A methionine on one of the target's helices, flanked by leucines, a tyrosine and a histidine, lies at the center of this binding site. The target is a methyltransferase from Marmoricola sp. Leaf446, possibly a single domain of it, and the binder is an 80-residue helical miniprotein. Every structure and binding outcome here is computed, not measured.

Target: MGGAARLGLGVEPLDDTRTFVKDDSTKLPELVARFDFIPGMLPQRRCIHLYMLALGGVQGDIAEIGSWQGKSTAYLAQACADTGNGIVHAIDTFEGNPGHEQNYSVGGSRVNLKESFVANMERAGVADWVRIHAKSSIDAFDEVSRETAGLRLLFIDGEHTYEAVKNDLELYANLVLPGGLIVFDDYAPGFEGDVRAVLEHVSSNPGRYGRPFQQKNTLVLPRLHGQP

Starting binder: SDDEEDARDPLAPFRYALMRLVANGQMAYARRALSIIRVLQEEDGGDDGAAGLTLEQRKIRFFARRHPAAVPRLRALLAE

Predicted complex (target, then binder):
Amino acid sequence: MGGAARLGLGVEPLDDTRTFVKDDSTKLPELVARFDFIPGMLPQRRCIHLYMLALGGVQGDIAEIGSWQGKSTAYLAQACADTGNGIVHAIDTFEGNPGHEQNYSVGGSRVNLKESFVANMERAGVADWVRIHAKSSIDAFDEVSRETAGLRLLFIDGEHTYEAVKNDLELYANLVLPGGLIVFDDYAPGFEGDVRAVLEHVSSNPGRYGRPFQQKNTLVLPRLHGQP
Amino acid sequence: SDDEEDARDPLAPFRYALMRLVANGQMAYARRALSIIRVLQEEDGGDDGAAGLTLEQRKIRFFARRHPAAVPRLRALLAE
Repeated sequence: MGGAARLGLGVEPLDDTRTFVKDDSTKLPELVARFDFIPGMLPQRRCIHLYMLALGGVQGDIAEIGSWQGKSTAYLAQACADTGNGIVHAIDTFEGNPGHEQNYSVGGSRVNLKESFVANMERAGVADWVRIHAKSSIDAFDEVSRETAGLRLLFIDGEHTYEAVKNDLELYANLVLPGGLIVFDDYAPGFEGDVRAVLEHVSSNPGRYGRPFQQKNTLVLPRLHGQP
Repeated sequence: SDDEEDARDPLAPFRYALMRLVANGQMAYARRALSIIRVLQEEDGGDDGAAGLTLEQRKIRFFARRHPAAVPRLRALLAE
């Protein structure tokens, strides 16, 4: 039954025989070159950080709330592909403003974010590692809950309001396995709603979370081992 | 003023991810993570890499306090 309870945040290692599915060939230049064509506001180094966080941890899926055109999704999916560990559940209505679009009210064609996301995952070569939930995070919860045995990483990057982040945590945090992570991209001054929602969640769940990591807008919140 | 903490070590997020892999004993993935960190260090102007060595020493001490049993794995990895 291993030493999972002794780790606490890694006092004694678990059996670590897991390795890459293929030879150790994916290198940083190749990773970046593969996905650089995908539009996105998240800086490249934040995406590399997500990839590295997703390499490790327990056996389990990844969920991303707020996929947009799939830049961060592709990095997370690559970690799944490299390790053979889980898939990415990409959750987005795909109805947001794509950023570079002009106003469509003058007879132009509307850019279909879902079609763009799908095309990007196919071009990036990671589509087999992505499950698309094209609906709000609230509406997707029952579907995601049925389709996964649990999450090793939950990336919350949707709407940046207190209510939205609170709802995402109330629904999805319970799917995160012991030893898994919750990651936030907008945990900083200027995102007081996000900060409030996270602080309330942590204080309402004593003993569940370990010491968070924070730099700039990023928060990484580890779920402790040994808590069912 | 401002965000001096966030600017002090631009590689802190990547070192955090590496330390988790080592603490979990996932050494194949830790080697991948370290190779990524070394490329990022070079991109950040490795000509004055003395700051990186000092930061690495501080991270080893922080790691040892939290994960004393895993320190030999971290040291072996860094020696590769």

The methionine is target Met52, and the binder's second and third helices meet over it. Each variant is built from, and compared with, the best design so far, called the incumbent.

The Gln41His/Ala64Glu variant is predicted to bind better than the start. Neither position, in helices 3 and 4 respectively, holds a steady target contact before or after. Binder Ala28 and Tyr29 move against target Asp16, but the contacts do not explain the gain or assign it to either edit. This variant becomes the incumbent.

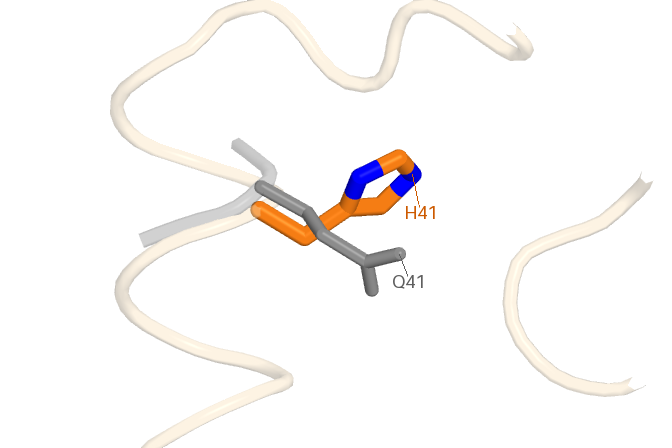
Gln41His, with no target residue near enough to draw; close-ups show old side chains in gray, new ones in orange and target residues in blue. The close-ups each come from a single predicted structure, whose polar contacts are dashed; a bond that most other predictions lack is treated as absent in the text.

With Phe14Asp/Arg32Gly, modelled binding falls far below the incumbent's, and no reliable placement emerges. Binder Phe14, in helix 2, had rested against target Arg45, Ile48, His49 and Met52. Binder Arg32, in helix 3, had contacted target Phe20 and Leu55, hydrogen-bonded to Tyr51 and paired with Asp82. Aspartate brings charge to a largely nonpolar patch, while glycine removes a side chain and favors helices poorly; either could be responsible.

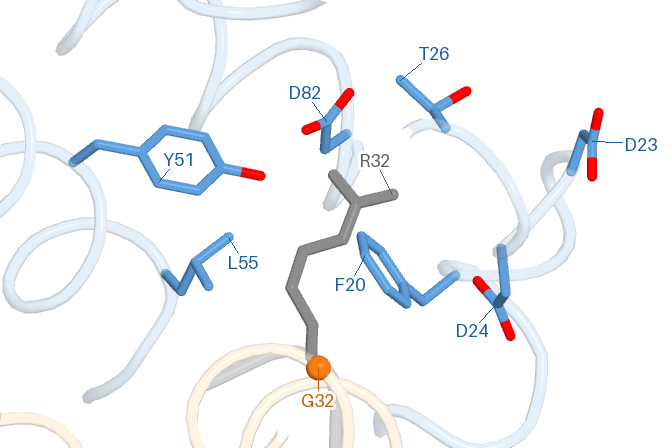
Arg32Gly laid onto the earlier pose, near target Phe20, Tyr51, Leu55 and Asp82.

Gln26Phe/Met27Gln looks like a large step backward in predicted binding, leaving the binder's position uncertain. The binder's loop residue Gln26 had hydrogen-bonded to the backbone of target Leu14 and Gly57, which a phenylalanine side chain cannot do. That is a plausible cause, although the edit at Met27, whose backbone bonded to target Asp16, may also matter.

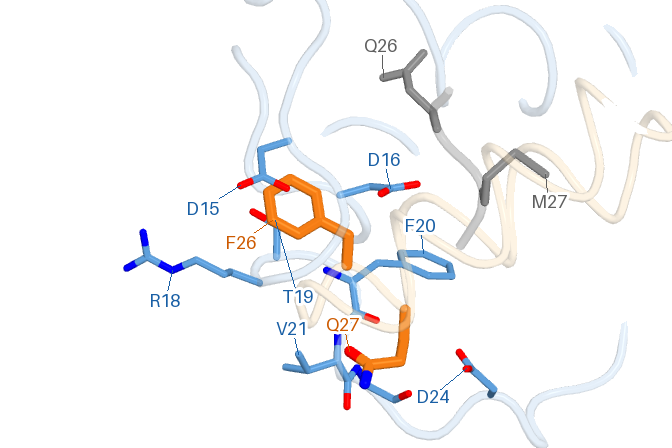
Gln26Phe/Met27Gln laid onto the earlier pose, near target Asp16, Arg18, Thr19 and Phe20.

The Pro10His/Tyr29Trp edits seem to do nothing to predicted binding. Binder position 10, in a loop, only grazes the target either way. In helix 3, tryptophan keeps the tyrosine's contacts with target Leu55 and Thr83 and trades Leu14, Asp16 and Phe20 for Thr19 and Asp82, suggesting room for either ring. The incumbent stays.

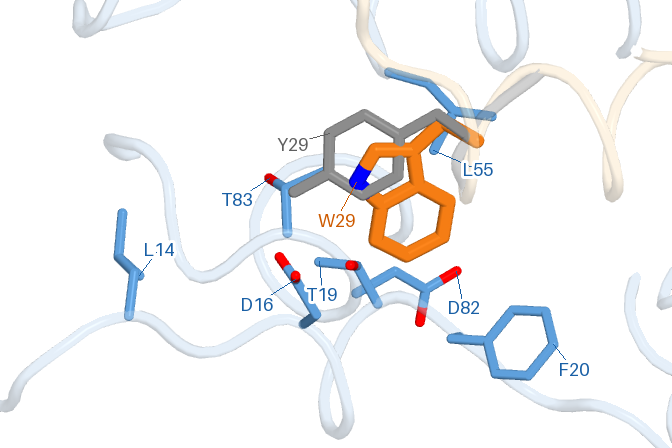
Tyr29Trp among target Thr19, Phe20, Leu55, Asp82 and Thr83.

Leu21Tyr sharply reduces predicted binding, and the complex can no longer be modelled with confidence. Binder Leu21, in helix 2, had lain against target Leu55. Since this edit stands alone, the loss belongs to it: a longer, rigid ring with a polar tip probably cannot fit the leucine's space.

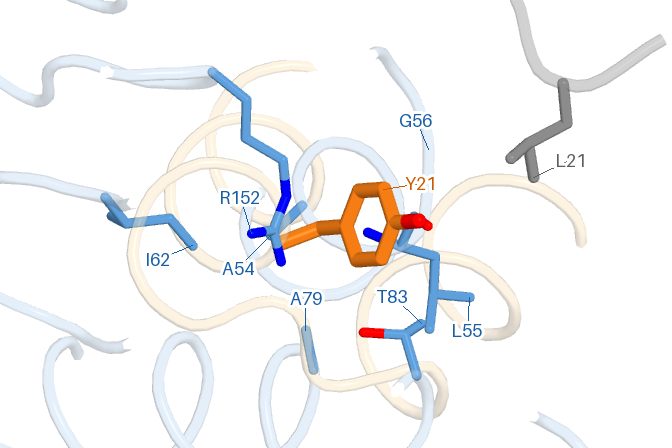
Leu21Tyr laid onto the earlier pose, near target Ala54, Leu55 and Gly56.

Ala28Arg comes out even with the incumbent in the prediction. The alanine, early in helix 3, touched target Asp16 and bonded to it through the backbone. Arginine forms no salt bridge with that acid and merely brushes target Thr19, so its charge appears to go unused.

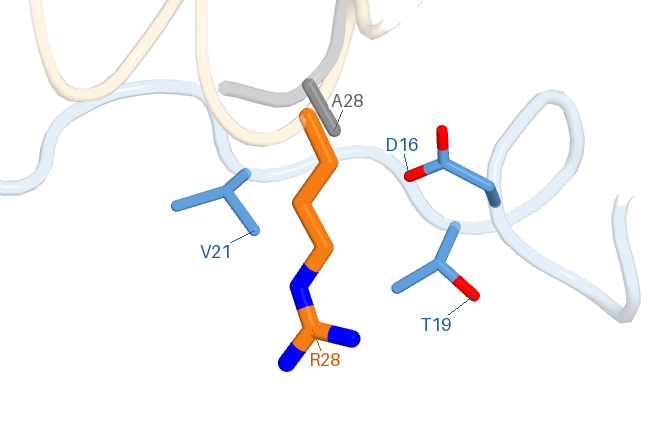
Ala28Arg beside target Asp16, Thr19 and Val21.

The Ile36Val edit seems to leave computed binding unchanged. Shorter by one carbon, this helix 3 side chain still reaches target Leu28 and Met52 but loses Tyr51. The remaining nonpolar contact is apparently enough, though the edit is not kept.

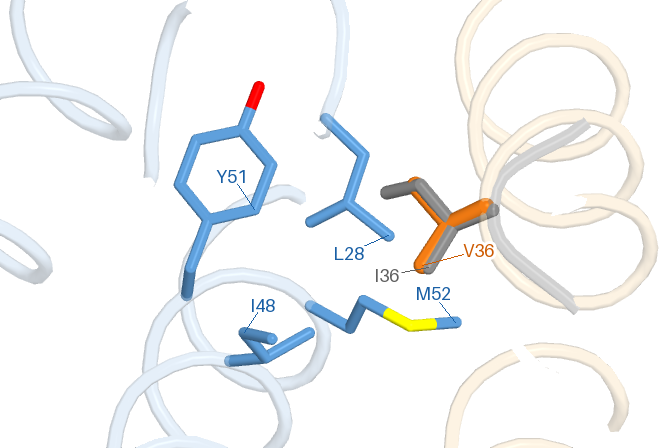
Ile36Val facing target Leu28, Ile48, Tyr51 and Met52.

For Ala33Ser/Phe62Tyr, predicted binding is far poorer than the incumbent's, and the binder shifts on the target. Binder position 33 stays at the margin of target Met52, while position 62, in helix 4, loses its hold on target Phe213. Binder Ala17 also leaves target Leu53. Each edit adds a hydroxyl near nonpolar surface, which may be costly, but their effects cannot be separated.

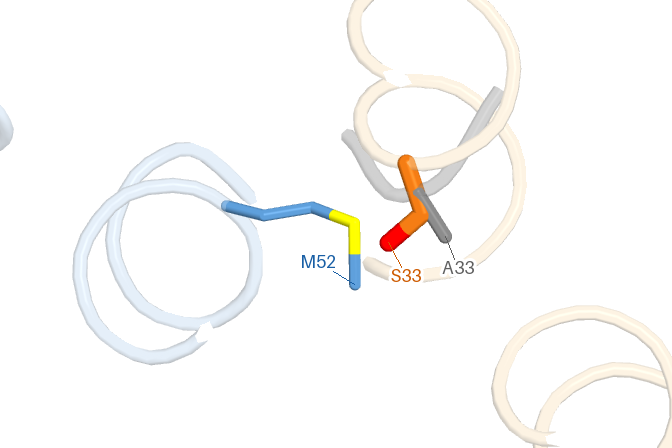
Ala33Ser near target Met52, with the old binder laid onto the new pose.

Leu11Ala looks neutral for modelled binding. The leucine, at the start of helix 2, only skimmed target Arg45, and alanine has no steady contact. The salt bridge from binder Glu43 to Arg45 and the backbone bond from binder Asp6 to target Gln215 also lapse without evident cost.

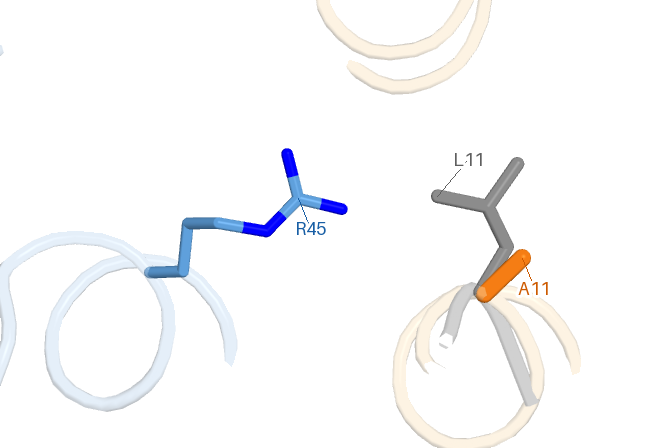
Leu11Ala near target Arg45.

The Pro10Asn edit is expected to make little difference to binding. Proline lightly touched target Gln215, and asparagine lightly touches Gln215 and Lys216. As with histidine, this binder loop position seems too peripheral for its chemistry to count.

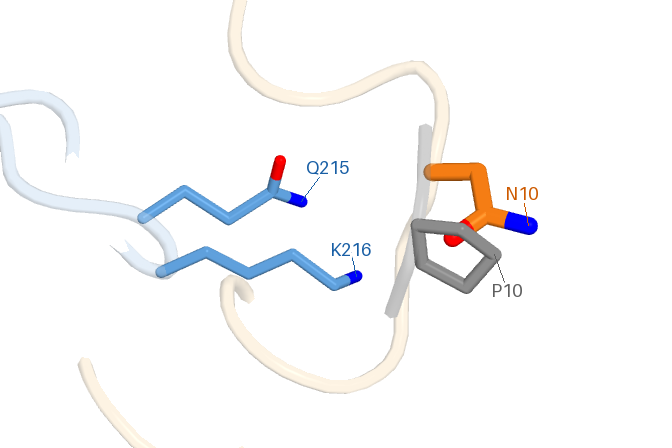
Pro10Asn beside target Gln215 and Lys216.

Predicted binding for Phe14Tyr/Arg20Met is comparable to the incumbent's. Tyrosine keeps the ring against target Ile48, His49 and Met52 and adds a hydrogen bond to the Arg45 backbone. Farther along helix 2, methionine gives up the arginine's bond to the backbone of target Gly179 and most of its contact with Leu181. A gain could be offsetting a loss, or both edits could be neutral.

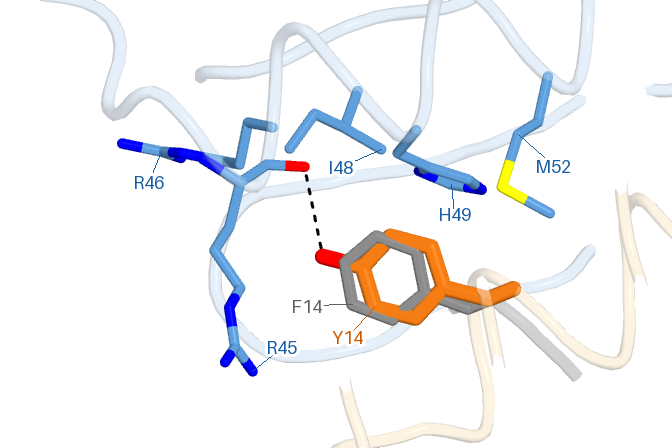
Phe14Tyr among target Arg45, Ile48, His49 and Met52.

Arg32Tyr/Val39Ala also looks like a draw in the prediction. Tyrosine forfeits the salt bridge to target Asp82 but lies against Phe20, Lys22, Thr26 and Tyr51. Later in helix 3, alanine keeps target Leu28 and loses Pro29. Binder position 32 therefore seems able to do without a charge when a large side chain covers the surface.

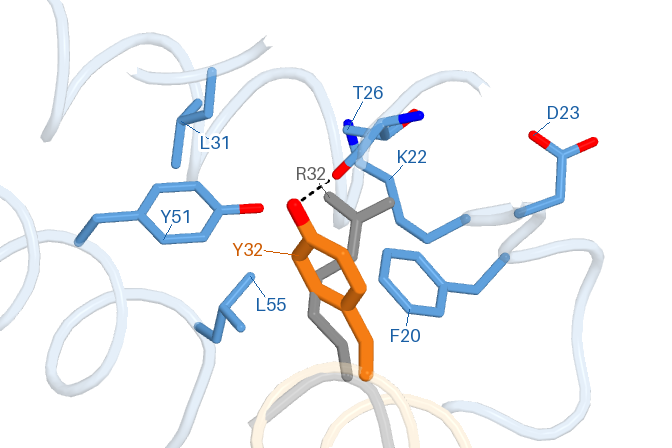
Arg32Tyr near target Phe20, Lys22, Thr26 and Tyr51.

The Ser1Asp edit seems to have no effect on computed binding. Neither residue at the binder's amino terminus makes steady contact with the target, so the added charge has no lasting partner there.

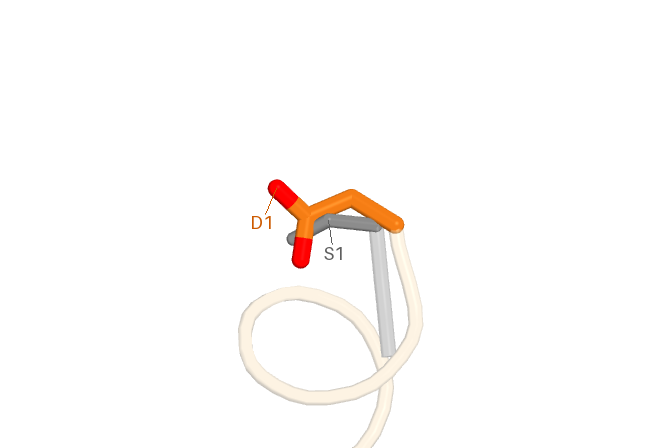
Ser1Asp, with no target residue near enough to draw.

Lys59Ile improves predicted binding over the incumbent. This helix 4 position has no steady target contact as either lysine or isoleucine. A nonpolar side chain might steady the binder's own fold, but the interface contacts offer no explanation. The edit joins Gln41His/Ala64Glu in the new incumbent.

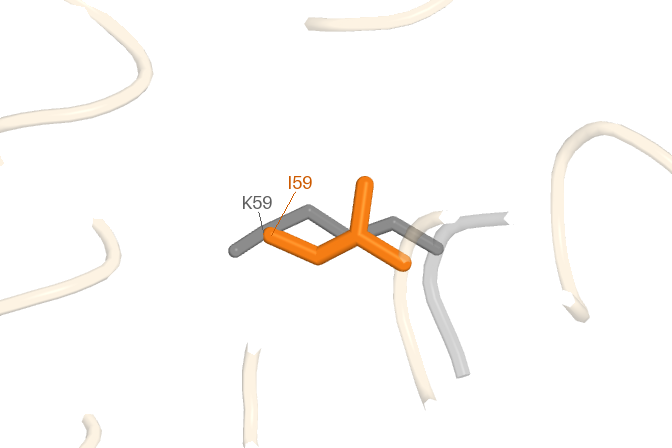
Lys59Ile, with no target residue in range.

Arg20Gln looks no better or worse in the model. Like methionine earlier, glutamine loses the hydrogen bond to the backbone of target Gly179 and only brushes Leu181. Made alone, this edit suggests that the binder arginine's contacts are dispensable.

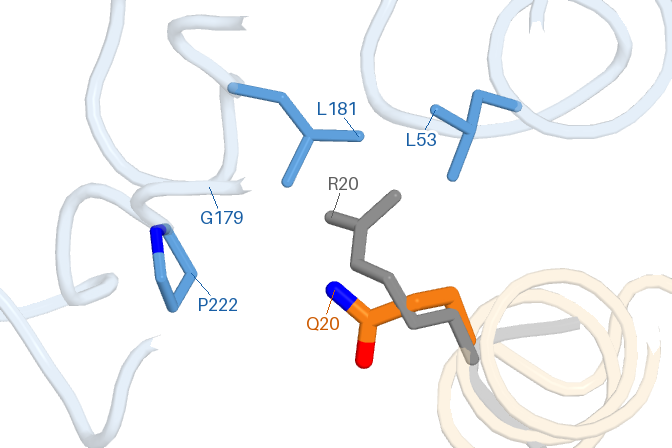
Arg20Gln near target Leu53, Gly179, Leu181 and Pro222.

The Arg20Gln/Glu43Lys pair seems to leave predicted binding where it was. Glutamine again makes only glancing contact, and lysine, late in helix 3, abolishes that position's salt bridge to target Arg45. Reversing the charge may cost little because the pairing is exposed to water and binder Asp44 remains.

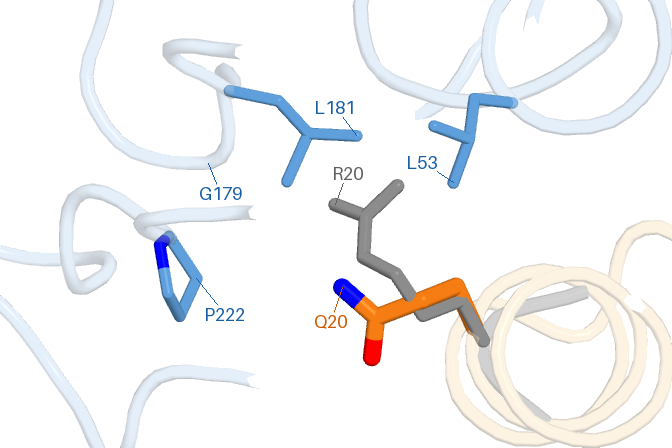
Arg20Gln in the paired variant, near target Gly179, Leu181 and Pro222.

With Ser35Asp, computed binding stays level with the incumbent's. The helix 3 serine grazed target Asp24 and Ser25, and aspartate grazes only Ser25. It probably stays far enough from Asp24 to avoid much repulsion.

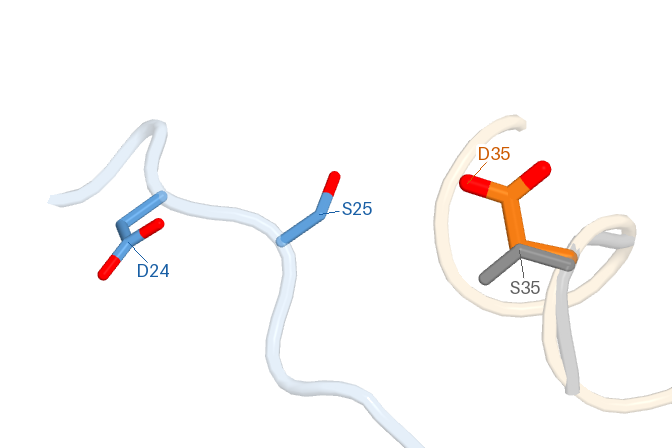
Ser35Asp beside target Asp24 and Ser25.

Phe14His/Asp44Ser looks equivalent to the incumbent in predicted binding. Histidine loses target Ile48 but keeps Arg45, His49 and Met52 and hydrogen-bonds to the Arg45 backbone, so a smaller, more polar ring appears to serve. The salt bridges from binder positions 43 and 44 to Arg45 both disappear, suggesting that neither is essential. The incumbent stands.

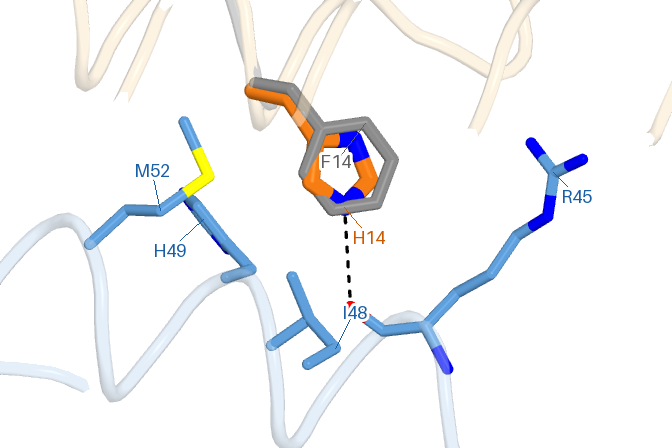
Phe14His among target Arg45, Ile48, His49 and Met52.

The best design overall is Gln41His/Lys59Ile/Ala64Glu. It has a confidently modelled interface and is predicted to bind far better than the start, although none of its edited residues steadily touches the target.

Final binder: SDDEEDARDPLAPFRYALMRLVANGQMAYARRALSIIRVLHEEDGGDDGAAGLTLEQRIIRFFERRHPAAVPRLRALLAE

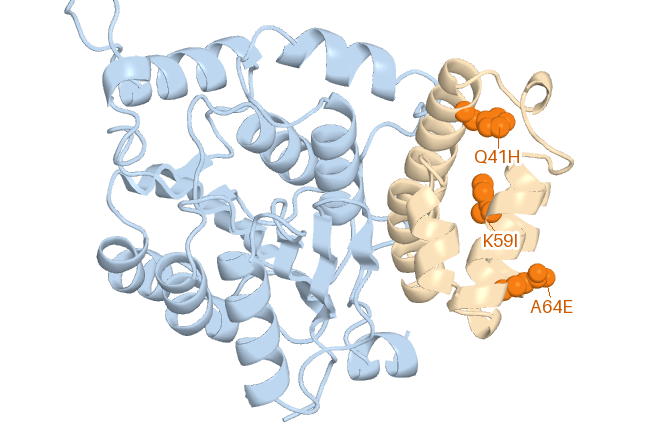
The final complex, with the target pale blue, the binder pale orange and side chains that differ from the start as orange spheres.

The predictions favor a binder that covers target Met52, Leu53, Leu55 and Leu28 with nonpolar side chains, supplied here by binder Ala17, Leu21, Ile36, Ile37 and Leu40. Valine suffices at position 36, whereas tyrosine at 21 should be avoided. They favor a ring at binder position 14, whether phenylalanine, tyrosine or histidine, an aromatic at 29, and a large residue such as arginine or tyrosine at 32. Binder Pro13, Tyr16 and Phe62 gather around target Phe213, and binder Gln26 supplies a polar link to the Gly57 backbone.

The combinations to avoid are Phe14Asp/Arg32Gly, Gln26Phe/Met27Gln and Ala33Ser/Phe62Tyr, with blame unresolved within each pair. The charges at binder positions 20, 43 and 44 appear optional. With the nonpolar center preserved, the predicted gains come from helix positions outside the interface, where His41, Ile59 and Glu64 are worth keeping.